Designing a minibinder against a DUF4268 domain-containing protein

The site on this DUF4268 domain-containing protein from Flavobacteriales poses a problem of mixed chemistry. Its helices set hydrophobic side chains among glutamates and glutamines, so a binder has to cover the greasy parts while accommodating the polar groups beside them. Every structure and outcome here is a computed prediction, and none is a laboratory measurement.

Target sequence: MFSKEESKRLTKLFWTSFGKYMGKHQSSLGKNIKWVNYKTGLKDIYFRLKADSKTADISIEIQHKDDGIRELFYDQFLELKTIFTSMVGEWIWEKEVYNQHGQKISRIYIPIEGKVNIYIKDTWKECFEFFEQNIVPLDEFWSEFNEIFKQLEK

Starting binder, 88 residues: DLMDIIKDVKKMSKKKRIELMKIVLEKGIKIGALNEIQLKLFKDIVENPDKWAKKDPKVAAMLLAIIAQKDPKLIDEIAKEAKKILNQ

Predicted complex (target, then binder):
Amino acid sequence: MFSKEESKRLTKLFWTSFGKYMGKHQSSLGKNIKWVNYKTGLKDIYFRLKADSKTADISIEIQHKDDGIRELFYDQFLELKTIFTSMVGEWIWEKEVYNQHGQKISRIYIPIEGKVNIYIKDTWKECFEFFEQNIVPLDEFWSEFNEIFKQLEK
Amino acid sequence: DLMDIIKDVKKMSKKKRIELMKIVLEKGIKIGALNEIQLKLFKDIVENPDKWAKKDPKVAAMLLAIIAQKDPKLIDEIAKEAKKILNQ
């Protein structure tokens, strides 16, 4: 069992270490990207990397409060599902789920198959590889296809 | 193959790419593949190519991807048109 102070230290070290791990990658635009805190360029659409003491996942979260707007953006992702799957992989598509705050969102995600514990360094490498294997193709997909989403925002 | 067509489209000159996009847009309209926002975007590219100079290869890829998902048989037709245009 870890103290609160040790848990905070390991969490910070985990994400700092992941950031360093990803330092070998540059964006397709040749810019430094903050992989841990990815900026999609759109309001209420986030690419999230999550890890805790049990599991990890990478997700696209669509968080617009208005159901009609949220579903419009989700449906636009659906219209690109075939190319998304080809470029990124077979993910789980959820038009409607509730997050930990009780907010209704849309989500497209994939969890790690192995066990990860952010407090056990021996599990970190597999988690970093999982994140890398998914976020790099996702960035490539987004770089190619974000324009139609920007038009929806207008 | 959709990715091969996308690669070919990106290698095209702007003039040839717009020519192909007109053909693909017409096919997409015929099968009802495009919503109002998509139609407005794709028509704007075809009608105002200078406005979209930096982005038109990516917008063309988006149009192809949407249509490929709706009617995969059209991809073979489009591949033939793309090769024809590239050989001109």

Each trial alters the template, meaning the best design so far. Changed residues belong to the binder, and the residues they contact belong to the target.

The first trial makes Leu2→Phe in helix 1, with Lys55→Met and Ala65→Gly in helix 4. Leu2 grazes Ile83, Lys55 forms a salt bridge with Glu147, and Ala65 rests against Ile83 and Phe145. Predicted binding worsens sharply, and the variant has no reliable placement on the target. Losing a charge pair or loosening a helix with glycine could each contribute.

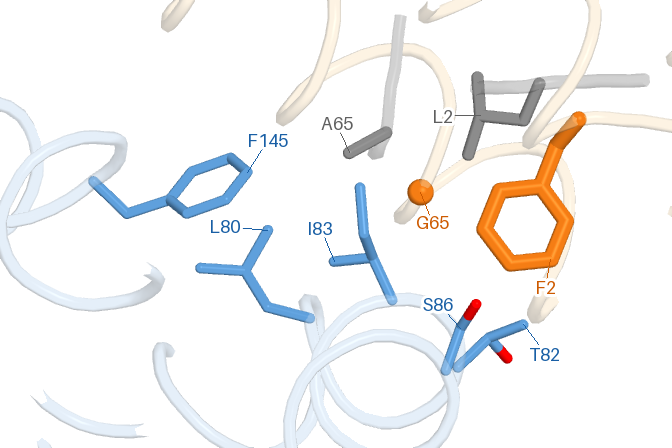
Ala65→Gly and Leu2→Phe near target Ile83 and Phe145, with old side chains gray, new ones orange and target residues blue. Dashes in these pictures mark polar contacts in a single prediction; the text counts only contacts that most of the models share.

The second trial combines Ile37→Leu and Gln38→Ser in helix 3 with Ala65→Ile. Ile37 lies against Leu152, Gln38 hydrogen-bonds to Gln76 and Glu79 and touches Ile148, and Ala65 meets Ile83 and Phe145. Modelled binding deteriorates greatly, leaving the pose uncertain. Serine may be too short to reach the polar partners, and isoleucine may crowd the space alanine fills.

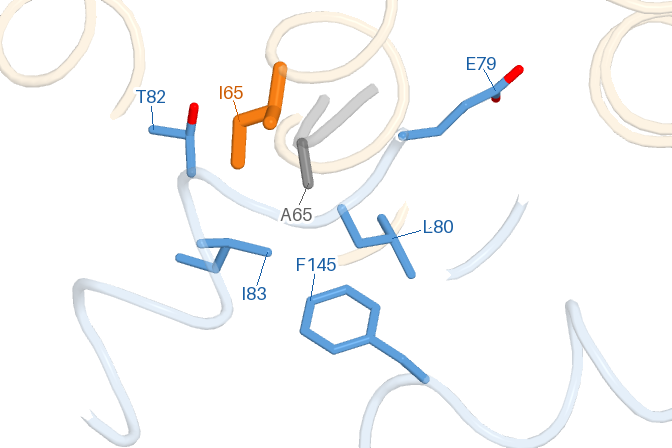
Ala65→Ile beside target Glu79, Ile83 and Phe145.

The third trial makes Ile37→Leu alone, at the contact with Leu152. Once it is in the sequence, expected affinity is far lower, with no dependable pose. The two residues are isomers, so hydrophobicity alone seems insufficient here, though the contacts do not explain so large an effect.

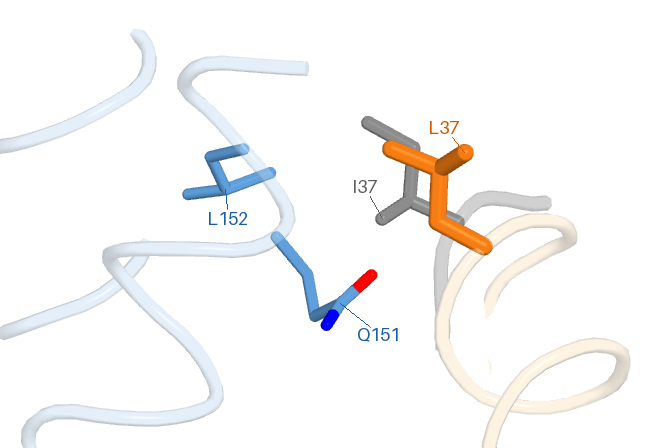
Ile37→Leu beside target Gln151 and Leu152.

The fourth trial brings Lys10→Arg in helix 1, with Val59→Ser and Ile66→Arg in helix 4. Lys10 pairs with Glu144, Val59 brushes Glu147, and Ile66 just reaches Glu79 and Leu80. This binder is predicted to engage the target far less tightly than the template, in no settled position. Replacing two hydrophobic residues with polar ones might disturb the binder's own packing.

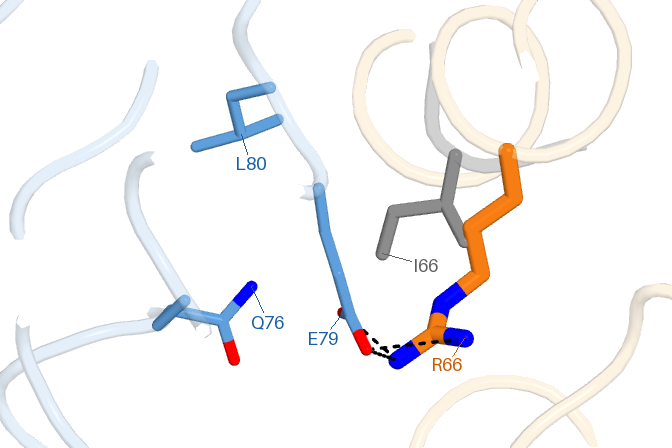
Ile66→Arg near target Gln76, Glu79 and Leu80.

The fifth trial makes Ile37→Lys, Gln38→Lys and Lys58→Ile. The first two positions face Leu152 and the Gln76, Glu79 and Ile148 group, while Lys58, in helix 4, hydrogen-bonds to the Ser143 backbone and leans on Glu144. Computed binding worsens greatly, and no trustworthy complex emerges. Isoleucine cannot supply that hydrogen bond, and a charge probably suits Leu152 poorly.

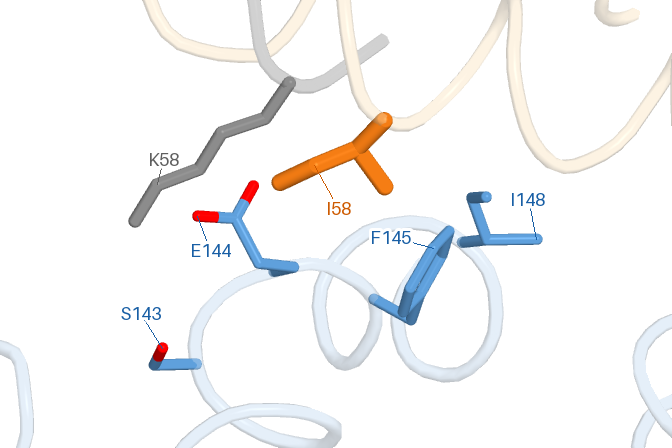
Lys58→Ile near target Ser143 and Glu144.

The sixth trial changes Leu41→Asn in helix 3, where leucine lies along Gln151. Predicted binding deteriorates steeply, with the pose unresolved. Asparagine is polar and a poorer helix former, so it likely gives up both nonpolar cover and helix stability.

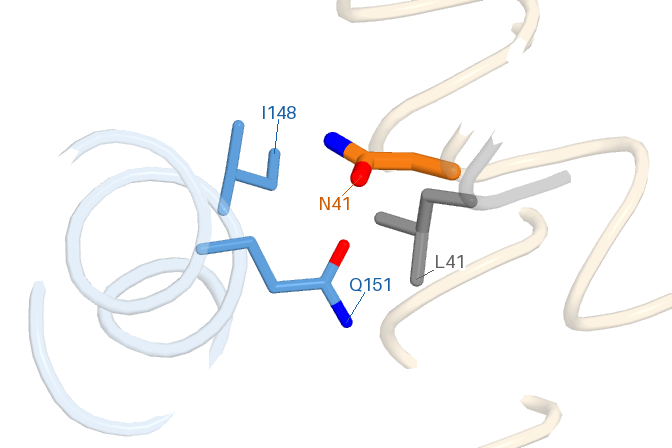
Leu41→Asn beside target Ile148 and Gln151.

The seventh trial makes Gln69→Thr in helix 4. The glutamine hydrogen-bonds to the backbone of Leu78, Lys81 and Thr82 and to the Thr82 side chain, and sits against Glu79. With threonine in place, expected affinity is much lower and the placement unreliable. A lone hydroxyl probably cannot reproduce the network of an amide, which has separate donor and acceptor groups.

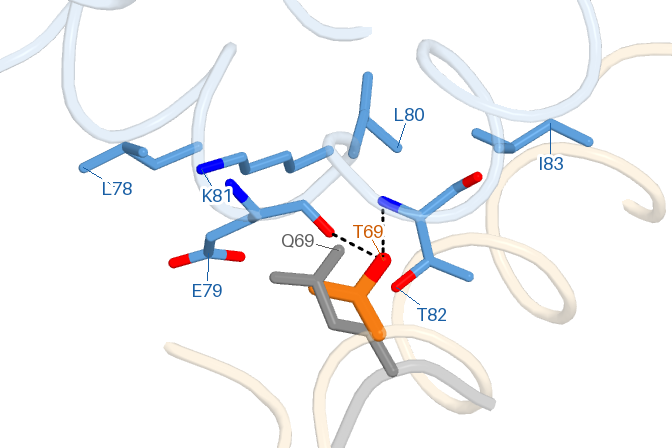
Gln69→Thr beside the target stretch from Leu78 to Ile83.

The eighth trial joins Met3→Ile and Lys10→Tyr in helix 1 with Lys58→Arg. Met3 touches Ile83, Lys10 pairs with Glu144, and Lys58 bonds to the Ser143 backbone. The variant is modelled as engaging far less tightly than the template, without a credible pose. Tyrosine cannot keep the salt bridge, but the other changes may share the blame.

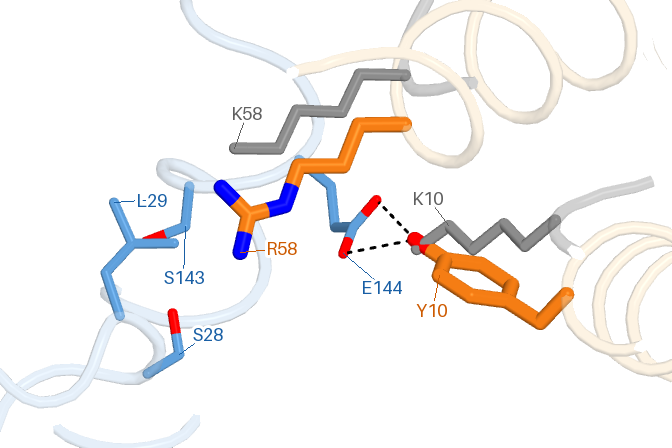
Lys58→Arg and Lys10→Tyr near target Ser143 and Glu144.

The ninth trial makes Lys55→Ile, Ala65→Pro and Gln69→Phe, at helix 4's contacts with Glu147, with Ile83 and Phe145, and with the backbone around Thr82. Predicted binding worsens severely, and the complex is ill defined. Proline tends to break helices, and the other two replacements offer no polar groups. The starting design remains the template, with none of these nine trials carried forward.

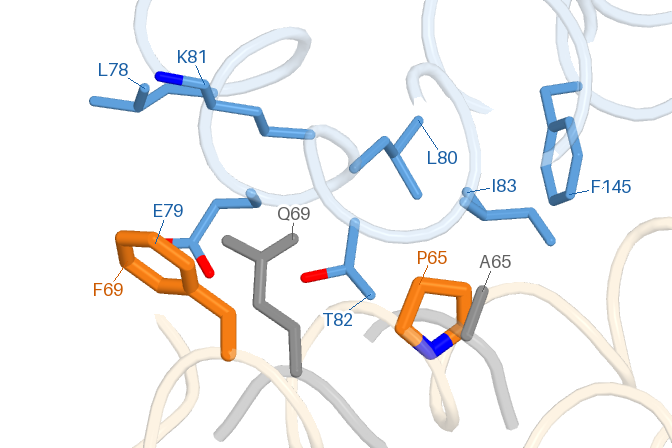
Gln69→Phe and Ala65→Pro near target Thr82, Ile83 and Phe145.

The tenth trial makes Gln38→Glu, at the residue that bonds to Gln76 and Glu79 and touches Ile148. Modelled binding improves greatly, and this becomes the template. Glu38 keeps the Gln76 bond and the Ile148 contact but sits close to the like charge of Glu79. Elsewhere, loop residue Asn35 gains a bond to Gln76, Met3 reaches Met87 and Ile37 reaches Ile148, while Ala65 leaves Ile83 and Gln69 loses its Leu78 bond and its packing with Glu79. The benefit may come from this reseating, since the local charges do not explain it.

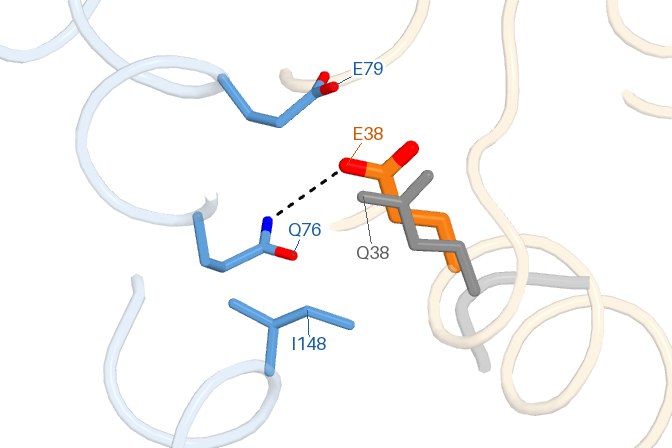
Gln38→Glu among target Gln76, Glu79 and Ile148.

The eleventh trial makes Asn35→Arg, Glu38→Pro and Ala65→Gly. Asn35 and Glu38 both bond to Gln76, and Ala65 touches Phe145. With these changes, expected affinity is far lower and the pose doubtful, so they are dropped. The bonds to Gln76 are at risk, and proline and glycine may each weaken a helix.

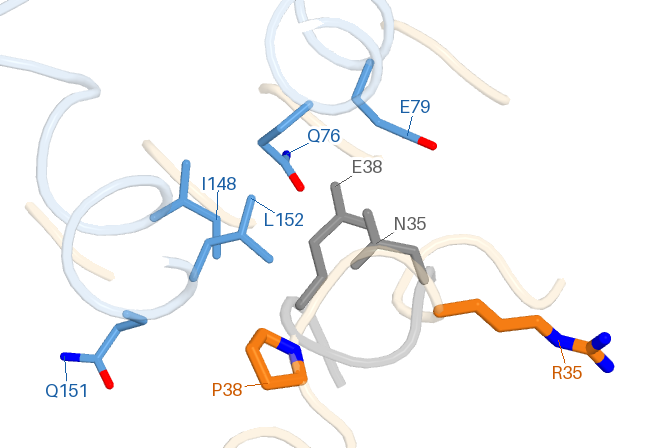
Glu38→Pro and Asn35→Arg, overlaid on the template's pose, near target Gln76, Glu79 and Ile148.

The twelfth trial combines Asn35→Ser, Ile37→Met and Val59→Lys. Asn35 bonds to Gln76, Ile37 lies against Ile148, Gln151 and Leu152, and Val59 meets Glu147. This binder is predicted to engage much less tightly than the template, with no firm placement, and is set aside. Serine may fall short of Gln76, and flexible methionine may fit its patch less snugly.

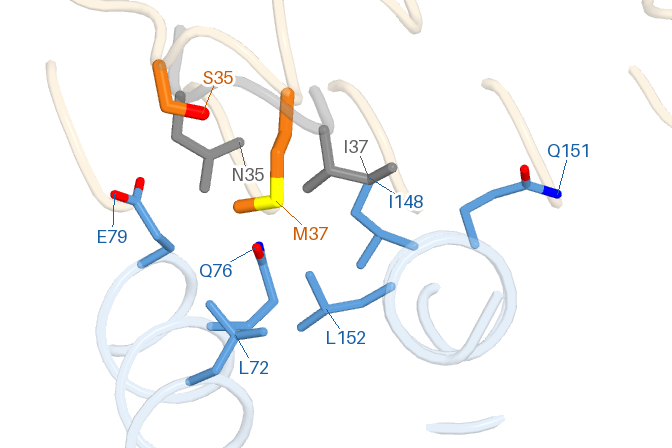
Ile37→Met and Asn35→Ser, overlaid on the template's pose, near target Gln76, Ile148 and Leu152.

The thirteenth trial makes Glu38→Arg, Leu41→Gln and Ala65→Tyr, whose old side chains contact Gln76 and Ile148, Gln151, and Phe145 respectively. Computed binding worsens greatly, the pose is uncertain, and the template stands. Any attraction between arginine and Glu79 may be outweighed by a polar residue at 41 or a bulky ring at 65.

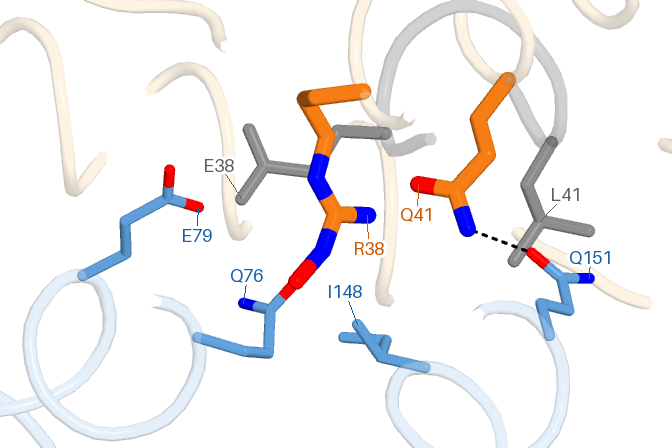
Glu38→Arg and Leu41→Gln near target Gln76, Glu79, Ile148 and Gln151.

The fourteenth trial makes Asp56→Asn and Gln69→Asn in helix 4, with Asn87→Gly in helix 5. Only Gln69 has steady contacts, now bonding to the Glu79 backbone and touching Thr82 and Ile83. Predicted binding improves greatly, and all three changes enter the template. Asn69 bonds to the backbone of Leu78, Glu79 and Thr82 and to the Thr82 side chain. Met3 and Ala65 meet Ile83 and Lys58 gains a bond to Ser143, while Ile37 leaves Ile148. The shorter amide plausibly fits this backbone better, but it is not tested alone, and the other changes could act indirectly.

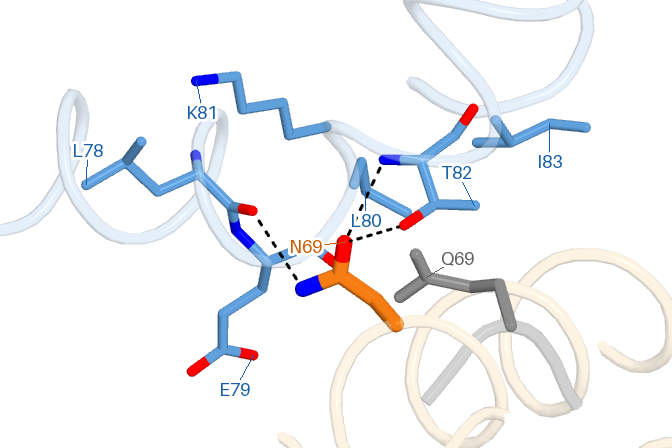
Gln69→Asn beside target Leu78, Glu79 and Thr82.

The fifteenth trial makes Ile37→Phe, where isoleucine touches Gln151 and Leu152. Once it is in the sequence, expected affinity is higher, and the change is kept. The ring holds both contacts and adds Gln76 and Ile148. Leu41 gains Ile148, Glu38 shifts from Ile148 to Glu79, Trp52 moves from Glu147 to Gln151, and Lys58 loses its added Ser143 bond. A broad, rigid ring likely spans this patch in a way that neither isoleucine nor leucine can.

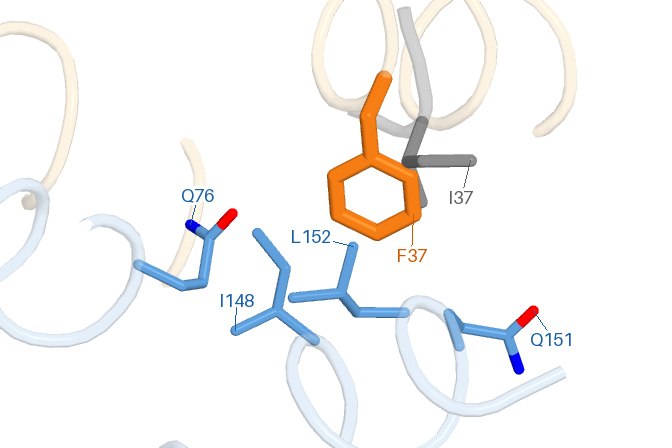
Ile37→Phe among target Gln76, Ile148, Gln151 and Leu152.

The best design carries Ile37→Phe, Gln38→Glu, Asp56→Asn, Gln69→Asn and Asn87→Gly. It is predicted to bind far better than the start, with a confidently modelled interface.

Final sequence: DLMDIIKDVKKMSKKKRIELMKIVLEKGIKIGALNEFELKLFKDIVENPDKWAKKNPKVAAMLLAIIANKDPKLIDEIAKEAKKILGQ

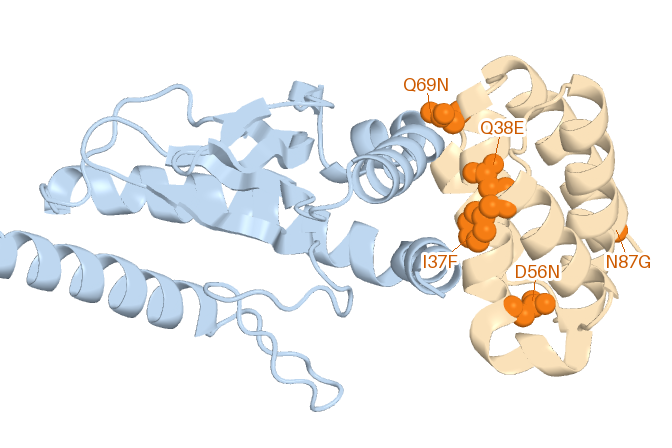
The final complex, with the target pale blue, the binder pale orange and side chains that differ from the start as orange spheres.

For this target, the predictions favor an aromatic ring at binder position 37 over Ile148 and Leu152, glutamate at 38 bonding to Gln76, leucine at 41 against Ile148 and Gln151, and an amide at 69, probably asparagine, facing the backbone from Leu78 to Thr82. The favored design also covers Ile83, Met87, Phe145 and Ile148 with its Leu2, Met3, Phe42, Met62 and Ala65, and sets Lys10, Lys55 and Lys58 against Glu144, Glu147 and the Ser143 backbone, though none of these is tested singly. The predictions argue most directly against leucine at 37, asparagine at 41 and threonine at 69. On the weaker evidence of combined changes, they also discourage removing those lysines, resizing Ala65, or putting proline in the interface helices.